# Designing a minibinder against a Stenotrophomonas HNH nuclease domain-containing protein

Target, an HNH nuclease domain-containing protein from Stenotrophomonas (possibly a single domain of it): MFRERLIGIEKGCRLTGIEDLRFLRASHIKPWADSTHSERVDGENGLLLAPHADLLFDRGWISFSSSGRLLVSSKIPIDVKNRIGLSLNASLRCGVFSQKQQSFLDFHRDIVFDEPYTREVR

Starting binder: GEEELLKEIKELLEKWESGEESEKYEEAFEYALGLLDEVYFYALKKGKEKEVLKLEIDFYLEEFEKLVTREGIIEALKVMVESMKIVMQ

Predicted structure:
Amino acid sequence: MFRERLIGIEKGCRLTGIEDLRFLRASHIKPWADSTHSERVDGENGLLLAPHADLLFDRGWISFSSSGRLLVSSKIPIDVKNRIGLSLNASLRCGVFSQKQQSFLDFHRDIVFDEPYTREVR
Amino acid sequence: GEEELLKEIKELLEKWESGEESEKYEEAFEYALGLLDEVYFYALKKGKEKEVLKLEIDFYLEEFEKLVTREGIIEALKVMVESMKIVMQ
């Protein structure tokens, strides 16, 4: 339900530009653990991301501004940032977000970004 | 806890290396991602999240096209073993 709705909204990875769905993860913007039932299945509460982008986003090492620019945590290890290269450039334009996506991104920036994030495991 | 998680990861690695696991690679990949989340949980509690990130990011960048293959799953489990060694030091 969430993945199907998300695929109808997002075309590809906001970080890498990859559009081949075989290489993309359906990632919640507002974390599933912090979301209401309706938010968990809302396709606008999601991004399609390449696996490394998904890892960085879910763990709070990157986020996106309301103007659609990449945000990179100052806490990310410099050798990780250098290994990934140009894709972690804070000036990178990552496209336009809907008003609803922006509200979920407000939560991500406030609660997840620039703080190590964890969720209860199984 | 940490010892139980490491034991589970090692048992899965042995199964995949021996060829005993099924060919349902998408299901195995999703299970492996769950284990990576658990490893990260303990890394964060120990203040080792940056060290673990350094190990994981190379895997995600170098093994990207292999993520839903036997080789990719084996490499993920190996990264988890090394990550748990860091966590449990």
């Amino acid at each position: 339900m969430f993945r199907e709705r998300l695929i109808g909204i997002e075309k590809g990875c906001r970080l890498t530009g990859i559009e081949d769905l075989r290489f993309l993860r359906a990632s919640h913007i507002k974390p599933w653990a912090d979301s209401t039932h309706s938010e968990r299945v809302d396709g606008e509460n999601g991004l399609l991301l390449a696996p490394h982008a998904d890892l960085l986003f879910d763990r709070g090492w990157i986020s996106f501004s309301s103007s659609g620019r990449l945000l990179v945590s100052s806490k990310i290890p410099i050798d990780v940032k250098n290994r990934i290269g140009l894709s972690l450039n804070a000036s990178l334009r990552c496209g336009v977000f809907s008003q609803k996506q922006q509200s979920f991104l407000d939560f991500h920036r406030d609660i997840v970004f620039d703080e190590p994030y964890t969720r209860e495991v199984r | 806890g940490e010892e139980e998680l490491l034991k589970e990861i090692k048992e899965l690695l042995e199964k995949w290396e021996s060829g005993e696991e099924s060919e349902k690679y998408e299901e195995a990949f999703e299970y492996a991602l769950g284990l990576l989340d658990e490893v990260y949980f303990y890394a964060l509690k120990k203040g080792k999240e940056k060290e673990v990130l350094k190990l994981e990011i190379d895997f995600y960048l170098e093994e990207f096209e292999k993520l839903v293959t036997r080789e990719g799953i084996i490499e993920a489990l190996k990264v988890m073993v090394e990550s748990m060694k860091i966590v449990m030091q």

All structures and binding outcomes here are predictions from modeled interfaces, not measurements.

1. The binder's Gly34 has no lasting contact with the target, while its Leu44 rests against target Pro116 and Thr118, both in helix 2 of the binder. What do the swaps G34D and L44K do together? The variant comes out far ahead of the starting design in the prediction and becomes the incumbent. Lys44 hydrogen-bonds to the backbone of target Pro116, and binder Ile57 gains contact with target His52 and Leu55. Asp34 finds no steady partner, though aspartate should be less flexible than glycine in a helix. Either swap could be responsible.

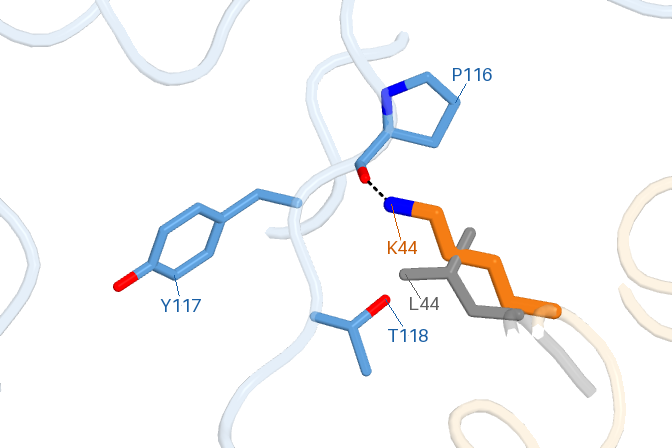
L44K near target Pro116, Tyr117 and Thr118, with the old side chain gray, the new one orange and target residues blue. These views use one predicted model apiece and draw its polar contacts as dashes; the text follows the consensus of the predictions, so the two can differ.

2. Binder Leu33, in helix 2, grazes target Arg25, and binder Glu65, in a loop, grazes target Phe23. How does L33Q with E65K fare? The calculation strongly disfavors it. Lys65 lies against Phe23, and Gln33 only brushes target Asp54. Binder Ile57 loses target Leu55, which may mean a looser fit at the center of the interface.

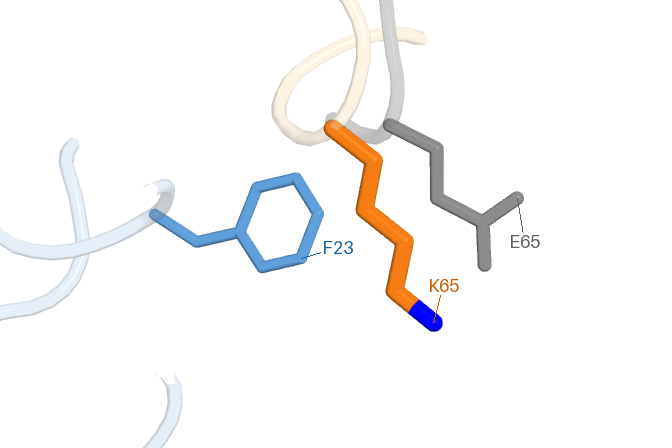
E65K beside target Phe23.

3. What if L33Q, at the position skimming target Arg25, comes with F64Y, whose loop phenylalanine sits against target Ile18, Phe23 and Pro51? This variant is predicted to bind much more weakly than the incumbent. Gln33 hydrogen-bonds to Arg25 and Tyr64 keeps the ring's partners, so the local contacts do not explain it. The cost may lie elsewhere: binder Ile57 leaves target Leu55 and Ile84, and binder Glu62 loses its salt bridge to target Arg83.

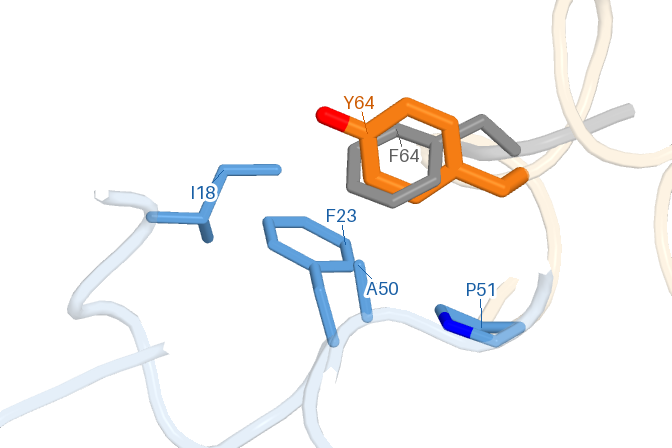
F64Y among target Ile18, Phe23, Ala50 and Pro51.

4. In binder helix 2, Phe29 lightly touches target Arg25, and Tyr42 does the same with target Val121. What follows from F29M and Y42K? The pair falls far behind in the prediction. Neither new residue holds a target contact, and the binder settles differently, bringing its Asp37 near the like charge of target Asp54. The two rings may have supported the binder's own fold.

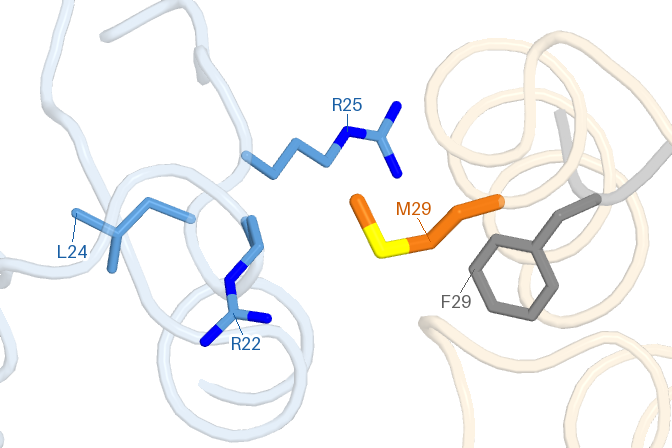
F29M near target Arg22, Leu24 and Arg25.

5. Binder Tyr40 leans on target Arg59, and Leu53, in binder helix 3, nestles against target Trp61, Pro77 and Val80. How do Y40I and L53I compare with the incumbent? Predicted binding is much weaker. The binder moves, with Ile40 meeting target Leu55 and Ile53 meeting Arg59 and Trp61, while binder Glu56 loses its salt bridge to Arg59. Isoleucine branches close to the backbone and probably cannot fill the same spaces.

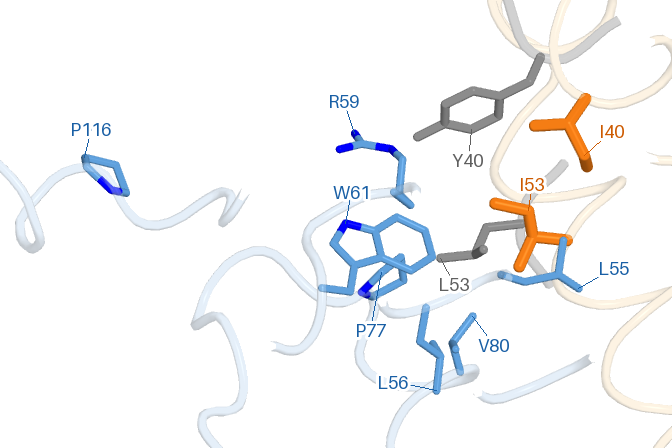
L53I and Y40I with target Leu55, Arg59, Trp61, Pro77 and Val80.

6. Binder Leu36 just reaches target Arg59, and Leu61, in binder helix 3, contacts target His52 and Arg83. What is the effect of L36N with L61I? The variant comes out behind in the prediction. Asn36 skims target Leu55 and Arg59, and Ile61 adds target Ile84, but binder Ile57 loses both Leu55 and Ile84. New salt bridges to target Arg25 apparently do not make up for the disturbed hydrophobic packing.

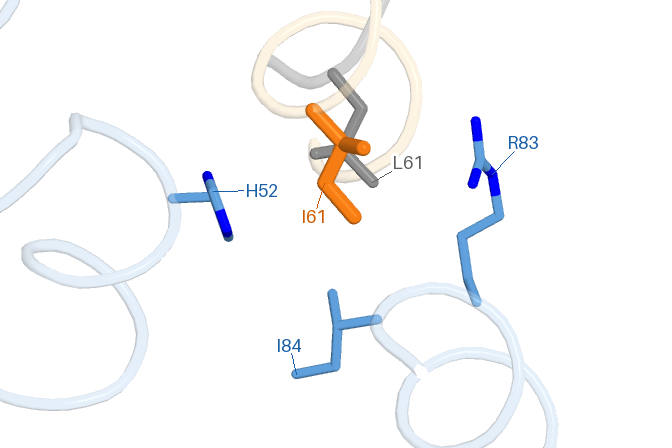
L61I beside target His52, Arg83 and Ile84.

7. Binder Phe41 lies against target Thr118 and Val121, and binder Lys44 bonds to the backbone of target Pro116. Where do F41L and K44T leave the design? They are disfavored by a wide margin in the calculation. Leu41 has no steady partner, and Thr44 touches target Tyr117 without the old hydrogen bond. Both side chains are smaller, which plausibly weakens the hold on the target's C-terminal stretch.

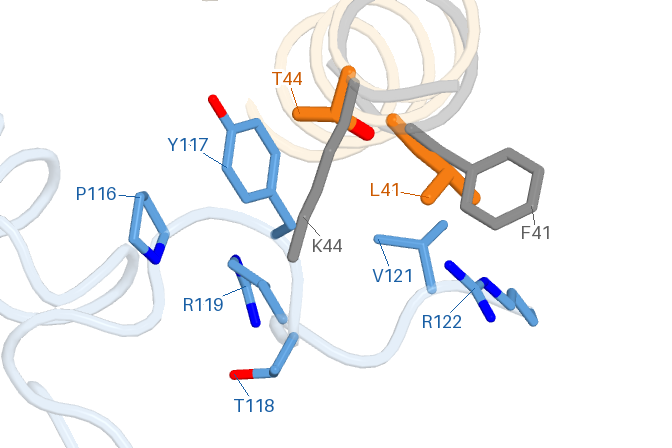
F41L and K44T along target Pro116, Tyr117, Thr118 and Val121.

8. Binder Leu53 fits against target Trp61, Pro77 and Val80, and binder Glu62 forms a salt bridge with target Arg83. What happens with L53Y and E62I? The variant lands far behind in the prediction, and the model cannot place it reliably. There are no trustworthy contacts to read, but tyrosine may crowd the leucine's site, and isoleucine cannot pair with a charge.

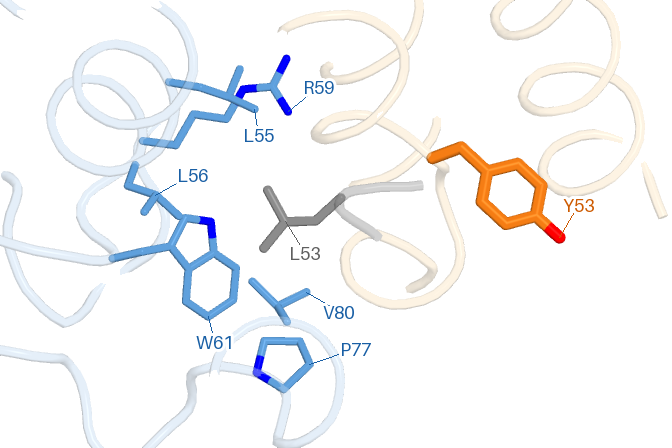
L53Y overlaid on the incumbent's pose, near target Leu56, Trp61, Pro77 and Val80.

9. Return to binder Phe41, against target Thr118 and Val121, and Lys44, bonded to target Pro116. How does F41H with K44L do? The calculation disfavors it. His41 hydrogen-bonds to the backbone of target Arg119 and touches Arg119, Glu120 and Val121, while the restored Leu44 meets Thr118. Losing the Pro116 bond, along with binder Ile57's contacts to target His52 and Leu55, may outweigh those gains.

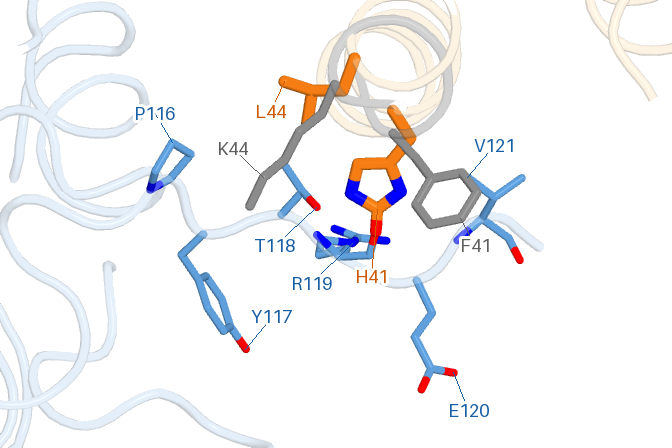
F41H and K44L along target Pro116 through Val121.

10. Binder Tyr40 rests on target Arg59, and Asp58, in binder helix 3, pairs with target Arg83. What comes of Y40W and D58S? The variant is predicted to bind far more weakly. Trp40 keeps Arg59 and adds target Trp61, while Ser58 offers Arg83 a hydrogen bond in place of a salt bridge. The lost charge is one possible cause. The larger ring is another, since binder Leu53 slips off target Pro77.

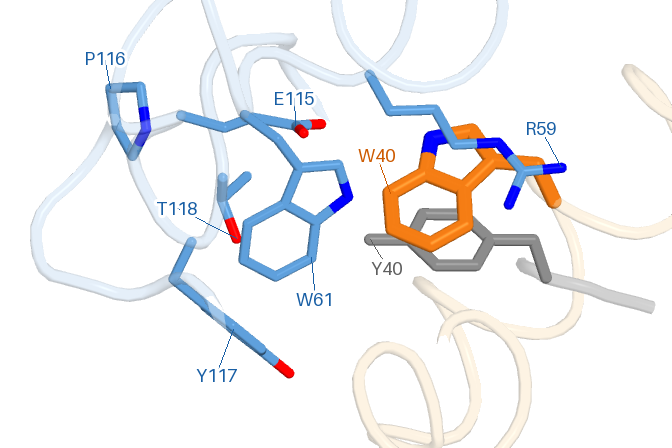
Y40W near target Arg59, Trp61 and Pro116.

11. Binder Asp37 and Glu62 form salt bridges with target Arg119 and Arg83, respectively. What does the model make of D37H and E62R? It strongly disfavors them and finds no dependable arrangement for the complex. Both acidic partners are gone, and Arg62 would presumably repel Arg83.

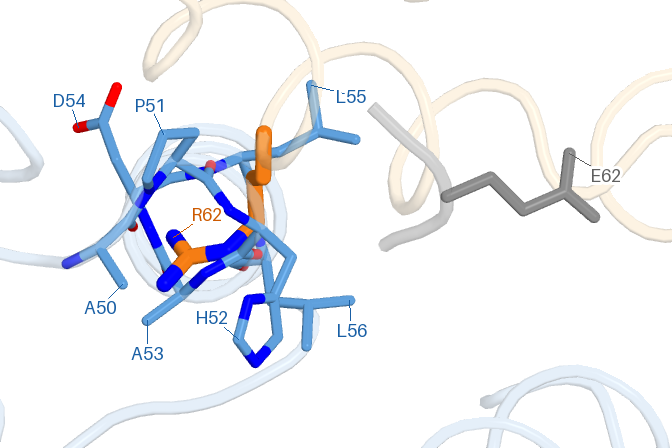
E62R overlaid on the incumbent's pose, with target Ala50 through Leu56.

12. Binder Leu61 contacts target His52 and Arg83, whereas Arg70, in binder helix 4, has no regular partner on the target. How do L61Q and R70K fare? They come out far behind in the prediction. Gln61 gives up both contacts and touches target Ile84, and Lys70 stays clear of the target. A polar amide at a largely nonpolar site is the likelier cause, although neither swap is tried alone.

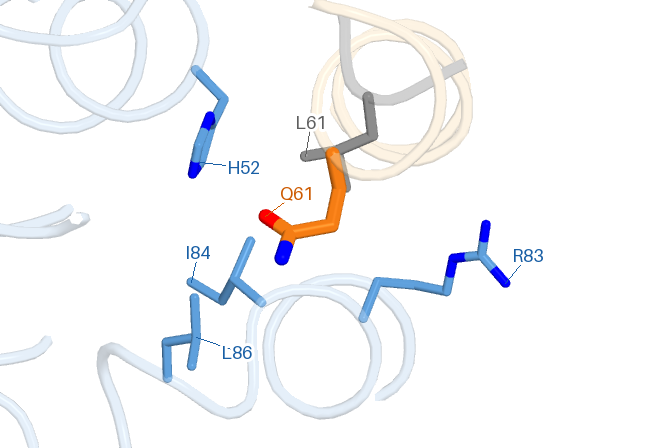
L61Q near target His52, Arg83, Ile84 and Leu86.

13. Glu63, at the end of binder helix 3, makes no lasting target contact, and binder Glu65 grazes target Phe23. What about E63N with E65K? This variant is favored by the calculation and becomes the incumbent, keeping Asp34 and Lys44. Asn63 remains free of the target, while Lys65 lies against Phe23, probably through its hydrocarbon stem. Removing two acids may also ease repulsion within the binder. Lys65 made that same contact in variant 2, so the contact alone does not guarantee a gain.

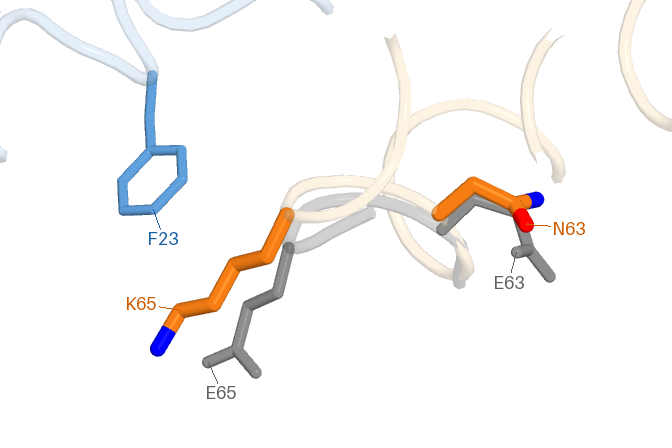
E65K and E63N, with target Phe23.

14. In this incumbent, binder Phe41 touches target Val121, and Lys54, in binder helix 3, lies along target Asp79 and Val80. What do F41I and K54D do? The variant trails far behind in the prediction, with no reliable placement on the target. Asp54 would bring a negative charge next to Asp79, and Ile41 lacks the ring's reach, so either could contribute.

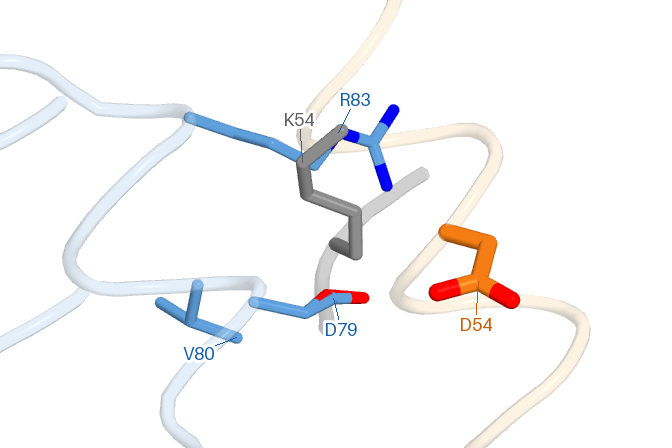
K54D near target Asp79, Val80 and Arg83.

15. Binder Lys54 sits by target Asp79 and Val80, and binder Glu56 pairs with target Arg59. How does K54F with E56R compare? Predicted binding is much weaker, and the way the two proteins meet is again uncertain. Arg56 would face another arginine, while Phe54 offers no charge to complement Asp79.

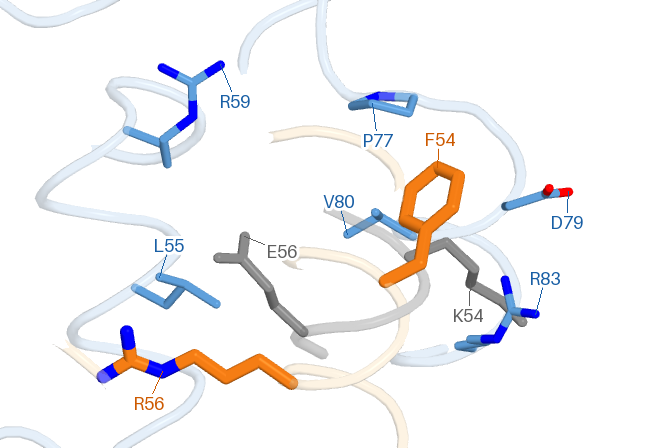
K54F and E56R with target Arg59, Pro77, Asp79 and Val80.

16. Binder Leu33 skims target Arg25, and binder Phe64 now contacts target Phe23 and Pro51. What do L33Q and F64Y, the swaps of variant 3, do in this incumbent? They come out ahead in the prediction and are kept. Gln33 only brushes Arg25, Tyr64 adds target Ile18, and binder Ile57 regains target Ile84. The only sequence differences from variant 3 are Asn63 and Lys65, which flank position 64 and may help the loop seat the tyrosine. The same swaps can thus fare differently in a new background.

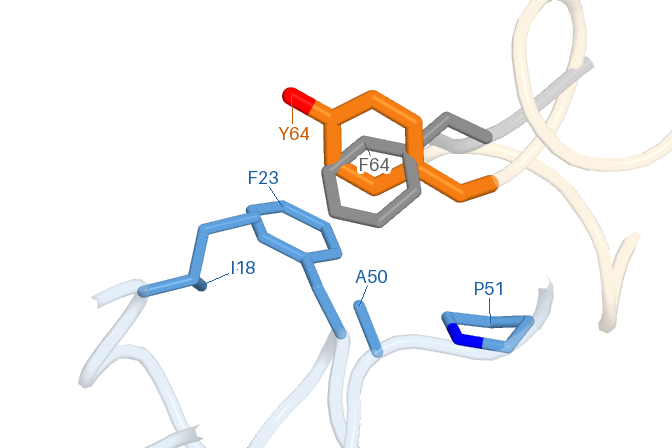
F64Y with target Ile18, Phe23, Ala50 and Pro51.

Variant 16 is the best design overall. It carries L33Q, G34D, L44K, E63N, F64Y and E65K, has a confidently modeled interface, and is predicted to bind much more tightly than the starting design.

Final binder: GEEELLKEIKELLEKWESGEESEKYEEAFEYAQDLLDEVYFYAKKKGKEKEVLKLEIDFYLENYKKLVTREGIIEALKVMVESMKIVMQ

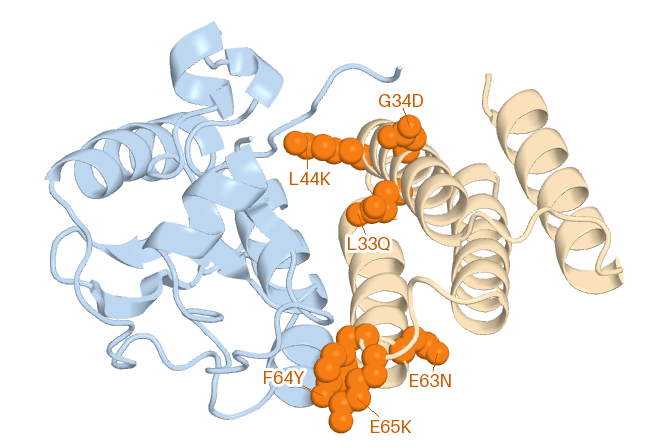
The final complex, with the target pale blue, the binder pale orange and side chains that differ from the start as orange spheres.

For this target, the predictions favor a hydrophobic strip on binder helix 3. Leu53 meets target Leu55, Leu56, Trp61, Pro77 and Val80, and Ile57 meets His52, Leu55, Leu56 and Ile84. Binder Tyr60 covers target Pro51, His52 and Leu55 and hydrogen-bonds to Arg25, while binder Leu61 contacts target His52 and Arg83. Complementary charges border the strip: binder Glu56 faces target Arg59, binder Asp58 and Glu62 face target Arg83, and binder Lys54 lies near target Asp79.

In the binder's loop, the predictions favor an aromatic residue at 64 against target Ile18, Phe23 and Pro51, with tyrosine preferred in the company of Gln33, Asn63 and Lys65. On binder helix 2, they favor keeping Tyr40 against target Arg59, along with Phe41 and Lys44, although those two are not among the final model's main contacts.

They disfavor variants that reshape binder Leu53 or Leu61, remove or reverse the bordering charges, or replace the rings of helix 2. Many disfavored variants also pull binder Ile57 away from target Leu55, even when they gain polar contacts elsewhere. Because every variant carries two swaps, these preferences are inferences from pairs, and no single swap is established as the cause.